The target was the ribosomal silencing factor RsfS from a Deltaproteobacteria bacterium. The site was a largely hydrophobic patch, bordered by charged residues, where strands meet a short helical stretch. A 91-residue minibinder faced it with its third and fourth helices and their connecting loop.

Target sequence: MAEILGRLADDKKALDILVMNLEGLTDIADYFVIVSGTGERHVRTIADGVREGMKEKEVRPAATEGYDEGRWVILDFQSVIVHIFLASLRELYDLESLWIEARKYRIKKENENIEVGNE

Starting binder: MNLKEYAAKFIELLDKLEKTPPKDTSKYADEYEKLYDEFSEEAKKEGLSEDDLIVKLAKRIRGLVEYPDPPRFALHIIRQLKKGFQKFIDQ

This is the structural model for those sequences.
């Protein structure tokens, strides 16, 4: 699921697409998919693309937060949580460092996932 | 006050934030900045930098009081920060 969600975000030109594996580290979710948008409208467009793509697969998020503001949109698919940030807020909250032990991957269109360290 | 005592104070502040409606968390901004400034001076005396985990944990609280109306997911950040500060205290 996390890979599919990351690809849907990439289809909407999301930036810095990162997947975090949280299995065994927390009960919040198994994975985070963290991406950046260039502005509030772009963040909302990414959120729309992810929701629409998953709806075609008959999967809906259990919750959506922050959509109207377009600064930090959260799509909660239970086992996977998608975080769509305006870039400045992504740096402020720095979710990537809160679970420093989490294995992290970058996703690119038509490329295999590339595992990264704590970047 | 030592760094462990500051960590305990950050936990107390996070407890207040956890019980506060998201639209109102900015009322703690002045309390946070005063606590952070005191903590930051003590951390510098002990040779710590922004790369040290305890400093990173303290800085992340700023988003919770500075950003208006944070999403409910911020409760998970609060809980994770409290765990981090508590782990620092227990070392």
């Amino acid at each position: 699921m996390a890979e599919i969600l990351g690809r849907l975000a990439d289809d909407k030109k999301a930036l810095d697409i990162l997947v975090m594996n949280l299995e065994g580290l927390t009960d919040i979710a198994d994975y985070f998919v963290i991406v950046s948008g260039t502005g509030e409208r772009h963040v909302r467009t990414i959120a729309d693309g992810v929701r629409e793509g998953m709806k075609e697969k008959e999967v809906r998020p259990a919750a959506t937060e922050g959509y109207d503001e377009g600064r930090w949109v959260i799509l909660d698919f239970q086992s996977v949580i998608v975080h769509i940030f305006l870039a400045s807020l992504r740096e402020l909250y720095d979710l990537e460092s809160l679970w420093i032990e989490a294995r992290k991957y970058r996703i690119k269109k038509e490329n295999e996932n590339i595992e990264v360290g704590n970047e | 006050m030592n760094l462990k005592e500051y960590a305990a104070k950050f936990i107390e502040l996070l407890d207040k934030l956890e019980k506060t409606p998201p639209k109102d968390t900015s009322k703690y901004a002045d309390e946070y900045e005063k606590l952070y400034d005191e903590f930051s001076e003590e951390a510098k005396k002990e040779g710590l930098s922004e790369d040290d985990l305890i400093v990173k944990l303290a800085k992340r609280i700023r988003g919770l009081v500075e950003y208006p109306d944070p999403p409910r997911f911020a409760l998970h950040i609060i809980r994770q920060l409290k765990k981090g500060f508590q782990k620092f205290i227990d070392q």

Every structure and binding verdict here was a computed prediction, with nothing measured. Each candidate changed the binder and was compared with the reference, meaning the best design up to then.

## Candidate 1

The variant with histidine 76 to isoleucine and glutamine 80 to leucine was predicted to bind more weakly than the reference. His76 had rested on target Ile28, and Gln80 had hydrogen-bonded to target Leu98 and Trp99. Leucine's side chain cannot make such bonds, though no reliable pose emerged to confirm that explanation.

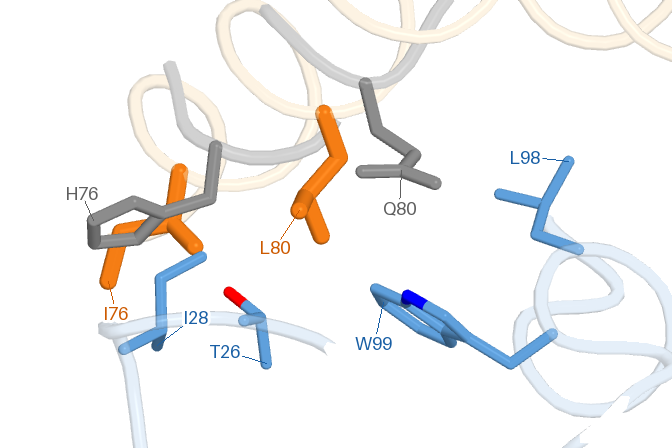
Binder changes glutamine 80 to leucine and histidine 76 to isoleucine near target Ile28, Leu98 and Trp99, with old side chains gray, new ones orange and the target blue. Here and below, any dashes link polar atoms that lie close in one sampled model; the discussion ignores those that don't recur across predictions.

## Candidate 2

For arginine 72 to tyrosine and phenylalanine 73 to tyrosine, the computed outcome was a loss. Placement became uncertain. Phe73 had nestled among target Ile28, Phe32, Trp72, Ile74 and His83, where an added hydroxyl might be awkward to bury.

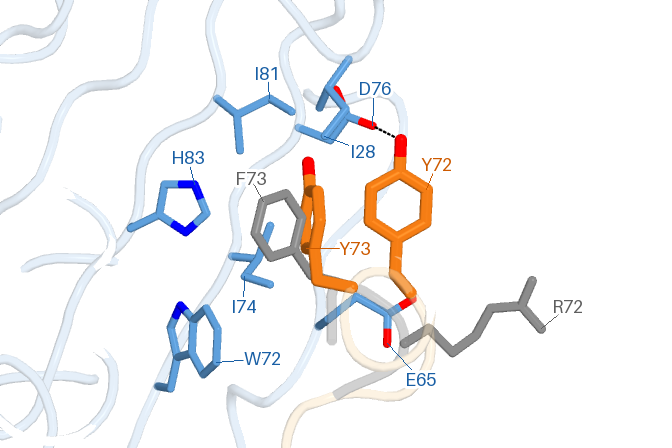
Phenylalanine 73 and arginine 72, each to tyrosine, near target Glu65, Trp72 and Ile74.

## Candidate 3

My read on proline 71 to alanine with arginine 72 to glutamine: a predicted drop in affinity. The model found no convincing arrangement. Pro71 had fitted against target Glu65, Trp72 and Ile74, and alanine perhaps offered too little surface and rigidity.

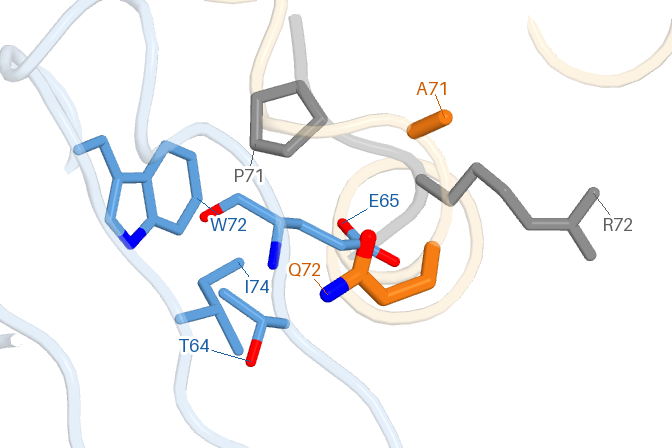
Arginine 72 to glutamine and proline 71 to alanine, overlaid on the earlier pose, near target Glu65, Trp72 and Ile74.

## Candidate 4

Alanine 29 to lysine, arginine 62 to glutamate, glutamine 80 to arginine and glycine 84 to glutamine were together expected to strengthen binding. Arg80 kept the hydrogen bond to target Leu98's backbone and added a salt bridge to target Glu101. Glu62 reached target Leu92, Gln84 grazed target Leu98, and Lys29 made no lasting contact. The bridge plausibly helped, but was not isolated. All four changes entered the reference.

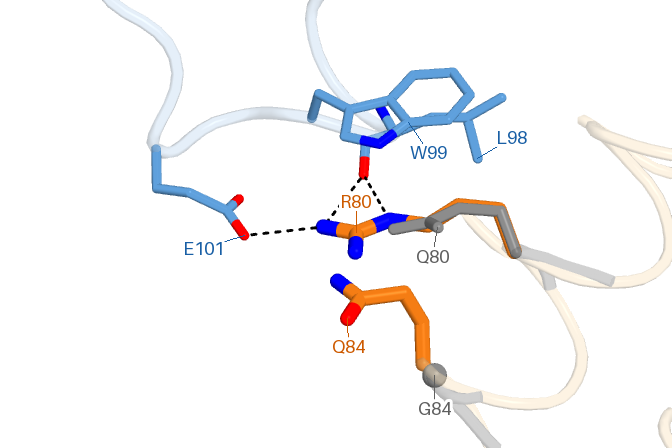
Glutamine 80 to arginine and glycine 84 to glutamine near target Leu98, Trp99 and Glu101.

## Candidate 5

For glycine 63 to serine, tyrosine 67 to isoleucine, arginine 80 to aspartate and glutamine 84 to aspartate, the modelled result was a loss. Asp80 gave up the salt bridge and, despite bonding to target Thr26, sat near the like charge of target Asp27. Ser63 also lacked glycine's backbone hydrogen bond to target Tyr93.

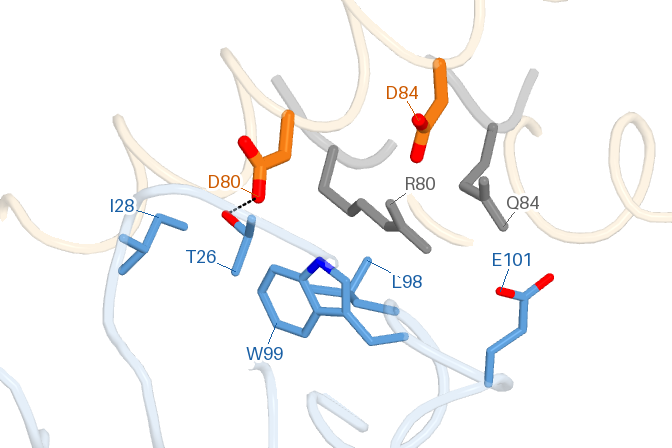
Arginine 80 and glutamine 84, each to aspartate, near target Thr26, Trp99 and Glu101.

## Candidate 6

Lysine 56 to alanine, glutamate 62 to aspartate, proline 68 to isoleucine and arginine 80 to lysine probably cost a lot of affinity, going by the prediction. Lysine kept the charge at 80 but lacked arginine's broad hydrogen-bonding head. Without a trustworthy pose, the cause stayed open.

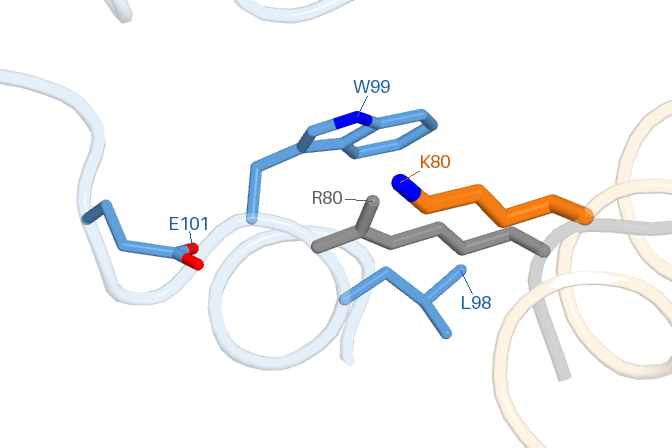
Arginine 80 to lysine near target Leu98, Trp99 and Glu101.

## Candidate 7

The variant with proline 71 and glutamine 84 each changed to phenylalanine was predicted to bind far more weakly. Phe84 settled on target Leu98, but Phe71 lost target Trp72 and Ile74 and only brushed Glu65. The large ring apparently could not use proline's niche.

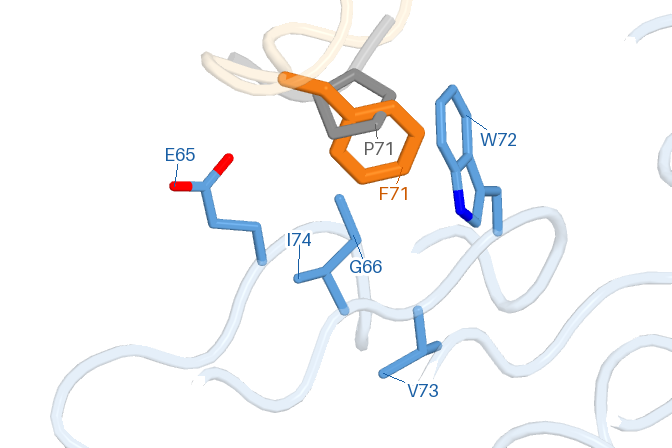
Proline 71 to phenylalanine near target Glu65, Trp72 and Ile74.

## Candidate 8

For leucine 57 to valine and arginine 72 to tryptophan, the computed outcome was a large loss. Val57 dropped a faint contact with target Leu98, while the new tryptophan met target Glu65 and Asp76. Removing a positive charge beside those acids may have hurt, though the contacts hardly explained the size.

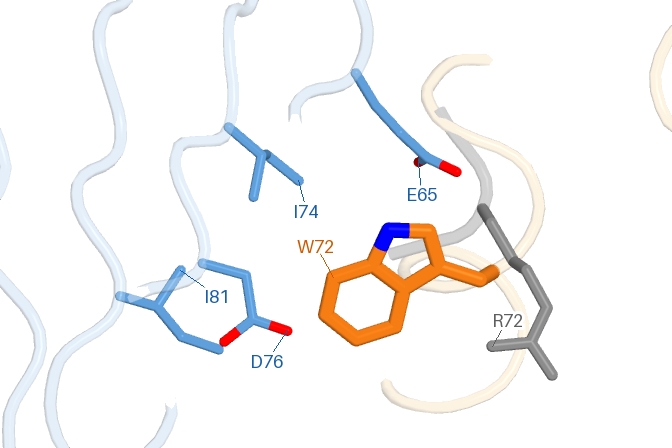
Arginine 72 to tryptophan near target Glu65 and Asp76.

## Candidate 9

My read on arginine 60 to histidine, leucine 64 to methionine, proline 70 to phenylalanine and alanine 74 to valine: no real difference in predicted affinity. His60 lost the salt bridge to target Asp94 but reached target Leu98, and Val74 met target Trp72 and Tyr93. Positions 64 and 70 stayed marginal. Gains and losses possibly cancelled, and the reference stood.

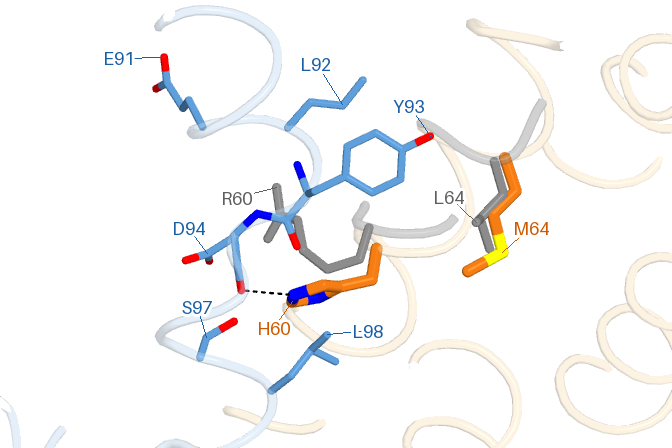
Arginine 60 to histidine and leucine 64 to methionine near target Tyr93, Asp94 and Leu98.

## Candidate 10

Histidine 76 to tyrosine with isoleucine 77 to leucine was expected to weaken binding. Tyr76 still lay on target Ile28, but Leu77 lost target Trp72 and Leu95, and binder Leu81 left target Leu98. Leucine's different branching may have disturbed the local fit.

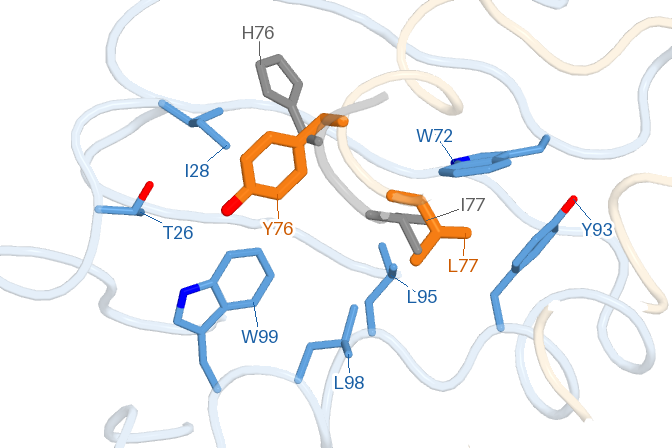
Isoleucine 77 to leucine and histidine 76 to tyrosine near target Ile28, Trp72 and Leu95.

## Candidate 11

For leucine 64 to methionine, phenylalanine 73 to tyrosine, histidine 76 to phenylalanine and isoleucine 77 to valine, the modelled result was a loss. Phe76 added target Trp99, but Tyr73 lost target Phe32 and Val77 kept only target Leu98. Binder Pro71 also shed two contacts, suggesting that this end seated less well.

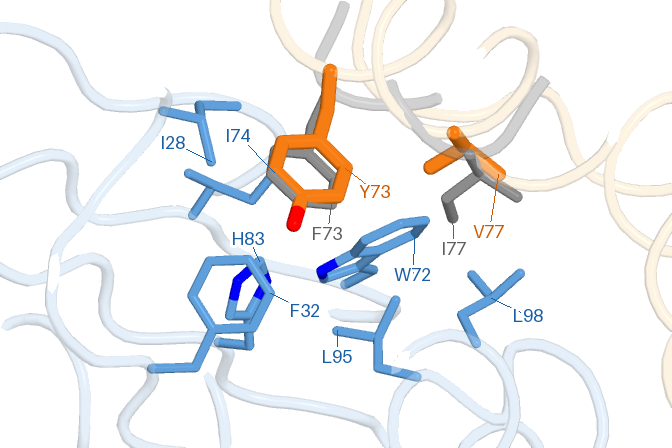
Phenylalanine 73 to tyrosine and isoleucine 77 to valine near target Phe32, Trp72 and Leu98.

## Candidate 12

Leucine 57 to lysine, glutamate 62 to alanine, proline 71 to arginine and isoleucine 77 to valine amounted to a steep predicted fall in affinity. No dependable pose remained. Two long, charged side chains had replaced nonpolar ones near the interface, a possible cause.

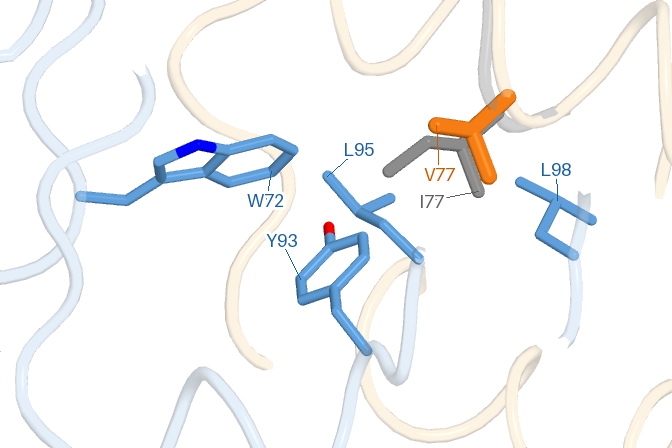
Isoleucine 77 to valine near target Trp72, Tyr93, Leu95 and Leu98.

## Candidate 13

The variant with proline 71 and arginine 80 each changed to tyrosine was predicted to bind more weakly. Tyr80 packed broadly and hydrogen-bonded to target Trp99, but forfeited the bridge to target Glu101. Tyr71, like phenylalanine earlier, merely skimmed target Glu65.

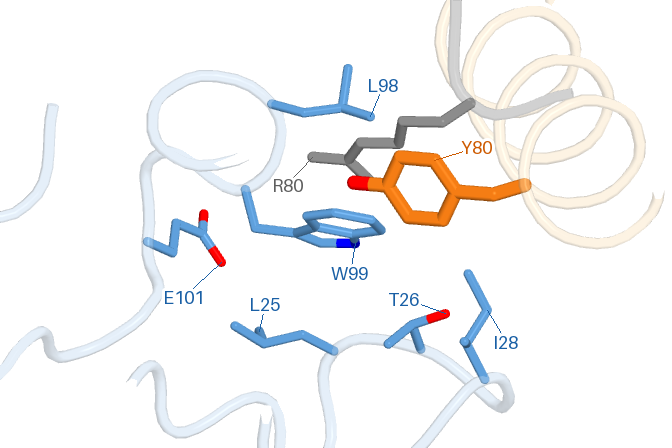
Arginine 80 to tyrosine near target Ile28, Trp99 and Glu101.

## Candidate 14

For glycine 63 to alanine, phenylalanine 73 to leucine, isoleucine 77 to methionine and leucine 81 to valine, the computed outcome was a large loss. The binder could not be placed with confidence. Three residues covering the target's hydrophobic patch had changed shape at once, so staying nonpolar was seemingly not enough.

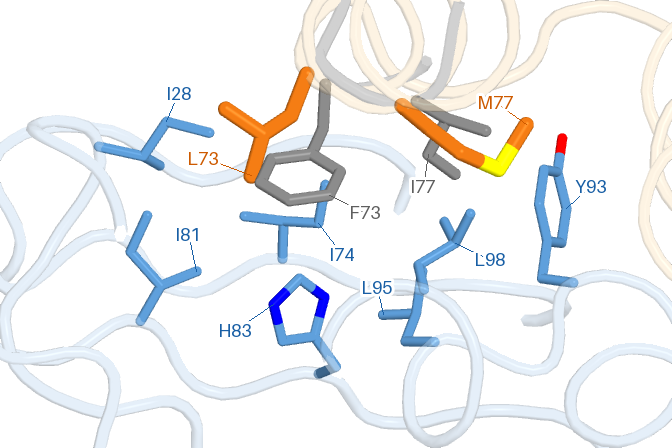
Phenylalanine 73 to leucine and isoleucine 77 to methionine near target Ile74, His83 and Leu98.

## Candidate 15

My read on lysine 56 to serine, arginine 60 to glutamine, tyrosine 67 to leucine and phenylalanine 73 to leucine: lower predicted affinity. Ser56 hydrogen-bonded to target Asp94, while Gln60 lost the bridge to it. Leu67 lost target Arg71, and Leu73 lost target Phe32 and Trp72, probably underfilling the pocket.

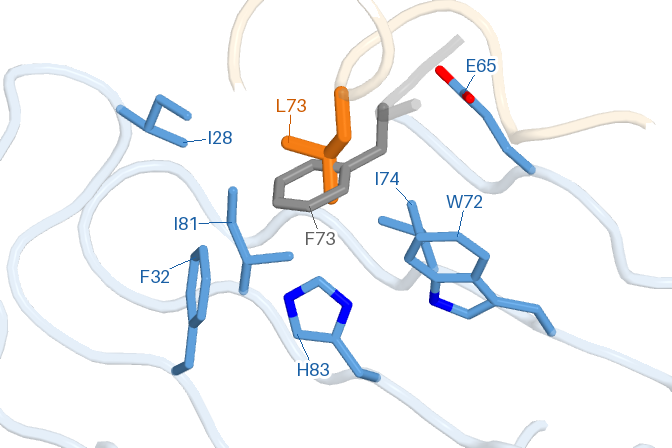
Phenylalanine 73 to leucine near target Phe32, Trp72, Ile74 and His83.

## Candidate 16

Arginine 60 to isoleucine with histidine 76 to aspartate was expected to bind far more strongly. Ile60 traded hydrogen bonds and a salt bridge for packing against target Tyr93, Asp94 and Leu98, while Asp76 stayed on target Ile28. Binder Leu53 gained target Ser97 and Ile100, and Lys56 settled on that serine. A compact hydrophobe may have let helix 3 sit closer, though neither change was tried alone. Both joined the reference.

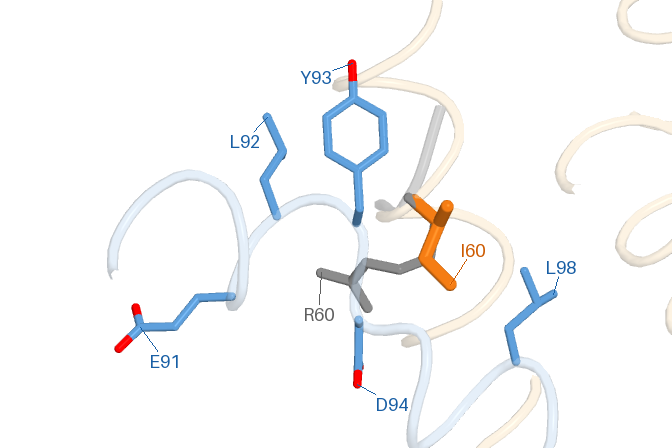
Arginine 60 to isoleucine near target Tyr93, Asp94 and Leu98.

## Candidate 17

For tyrosine 67 to lysine, proline 71 to glutamate, phenylalanine 73 to asparagine and isoleucine 77 to valine, the modelled result was a large loss. The pose moved, Lys67 and Glu71 found no steady partners, and Asn73 kept only target Trp72 and Ile74. Polar side chains presumably made poor substitutes for three packing rings.

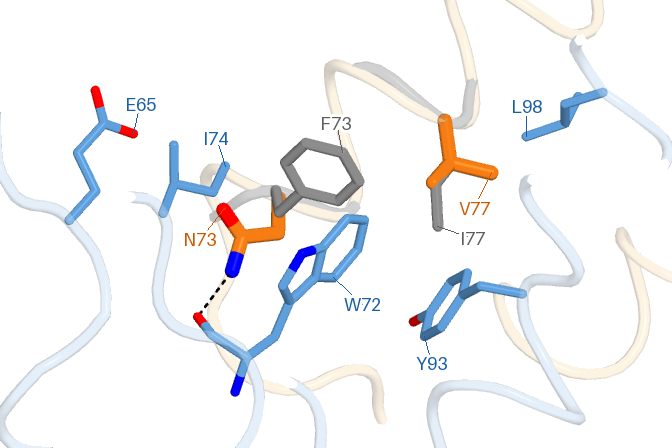
Phenylalanine 73 to asparagine and isoleucine 77 to valine near target Trp72, Ile74 and Leu98, with the old binder overlaid on the new pose.

## Candidate 18

Isoleucine 77 to leucine with leucine 81 to glutamine probably reduced affinity, according to the model. Leu77 added target Trp99 and Gln81 still touched target Leu98, but binder Lys56 and Leu57 lost their packing. A polar amide may have been a poorer neighbour for that target leucine.

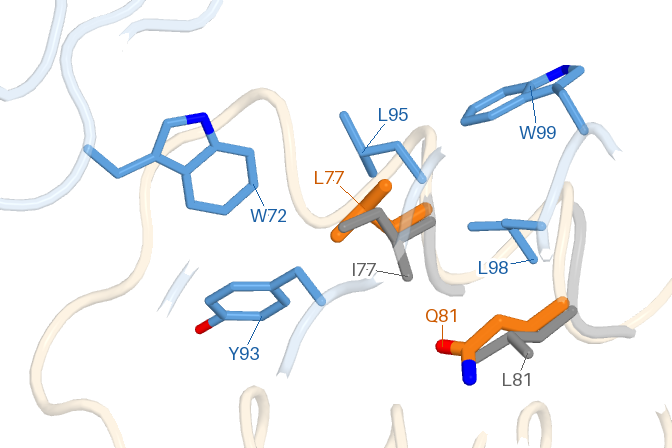
Isoleucine 77 to leucine and leucine 81 to glutamine near target Leu98 and Trp99.

## Candidate 19

The variant with arginine 72 to lysine and isoleucine 77 to valine was predicted to bind more strongly, and became the reference. Lys72 kept the backbone hydrogen bond to target Glu65, with packing in place of the salt bridge arginine had by then formed. Val77 touched only target Leu98. These contacts did not explain the gain. Valine's earlier losses had all come alongside replacement of Pro71 or Phe73, so they said little about valine itself.

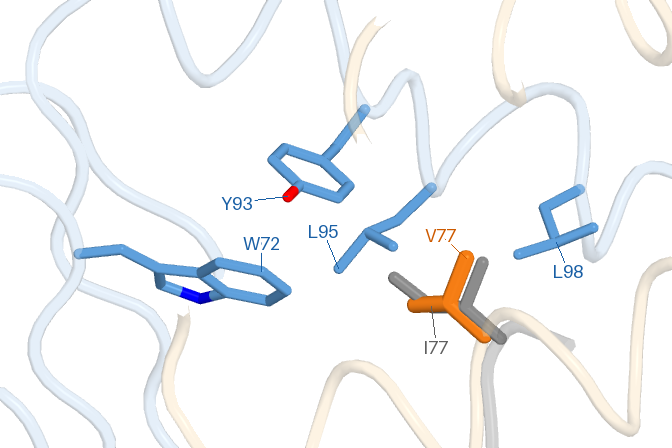
Isoleucine 77 to valine near target Trp72, Tyr93, Leu95 and Leu98.

## What the predictions favored

Candidate 19 was best overall, with a confidently modelled interface and far stronger predicted binding than the start. It carried Lys29, Ile60, Glu62, Lys72, Asp76, Val77, Arg80 and Gln84.

Final binder: MNLKEYAAKFIELLDKLEKTPPKDTSKYKDEYEKLYDEFSEEAKKEGLSEDDLIVKLAKIIEGLVEYPDPPKFALDVIRRLKKQFQKFIDQ

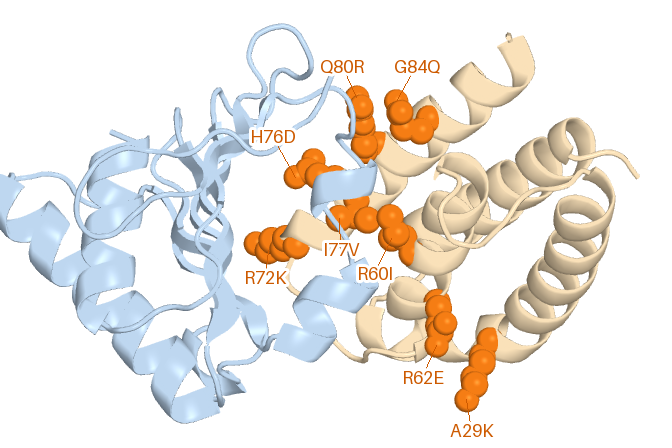
The final complex, with the target pale blue, the binder pale orange and side chains differing from the start as orange spheres.

Since changes always came in groups, each positional preference was an inference. The predictions favored a compact proline at binder position 71 and a phenylalanine at 73, filling the pocket around target Phe32, Trp72, Ile74 and His83. Every candidate replacing either fared worse. Around target Leu98 they favored aliphatic side chains: Leu57, Ile60, Leu81 and a beta-branched valine or isoleucine at 77.

At the edges, they favored binder Gly63 bonding to target Tyr93, Tyr67 against target Arg71 and Leu89, a positive residue at 72 beside target Glu65, and Arg80 reaching target Glu101. Aspartate suited the best design at 76, where larger hydrophobes appeared only in losing candidates. The things to avoid were bulk or charge at 71, a polar or smaller side chain at 73, leucine at 77 and an acid at 80.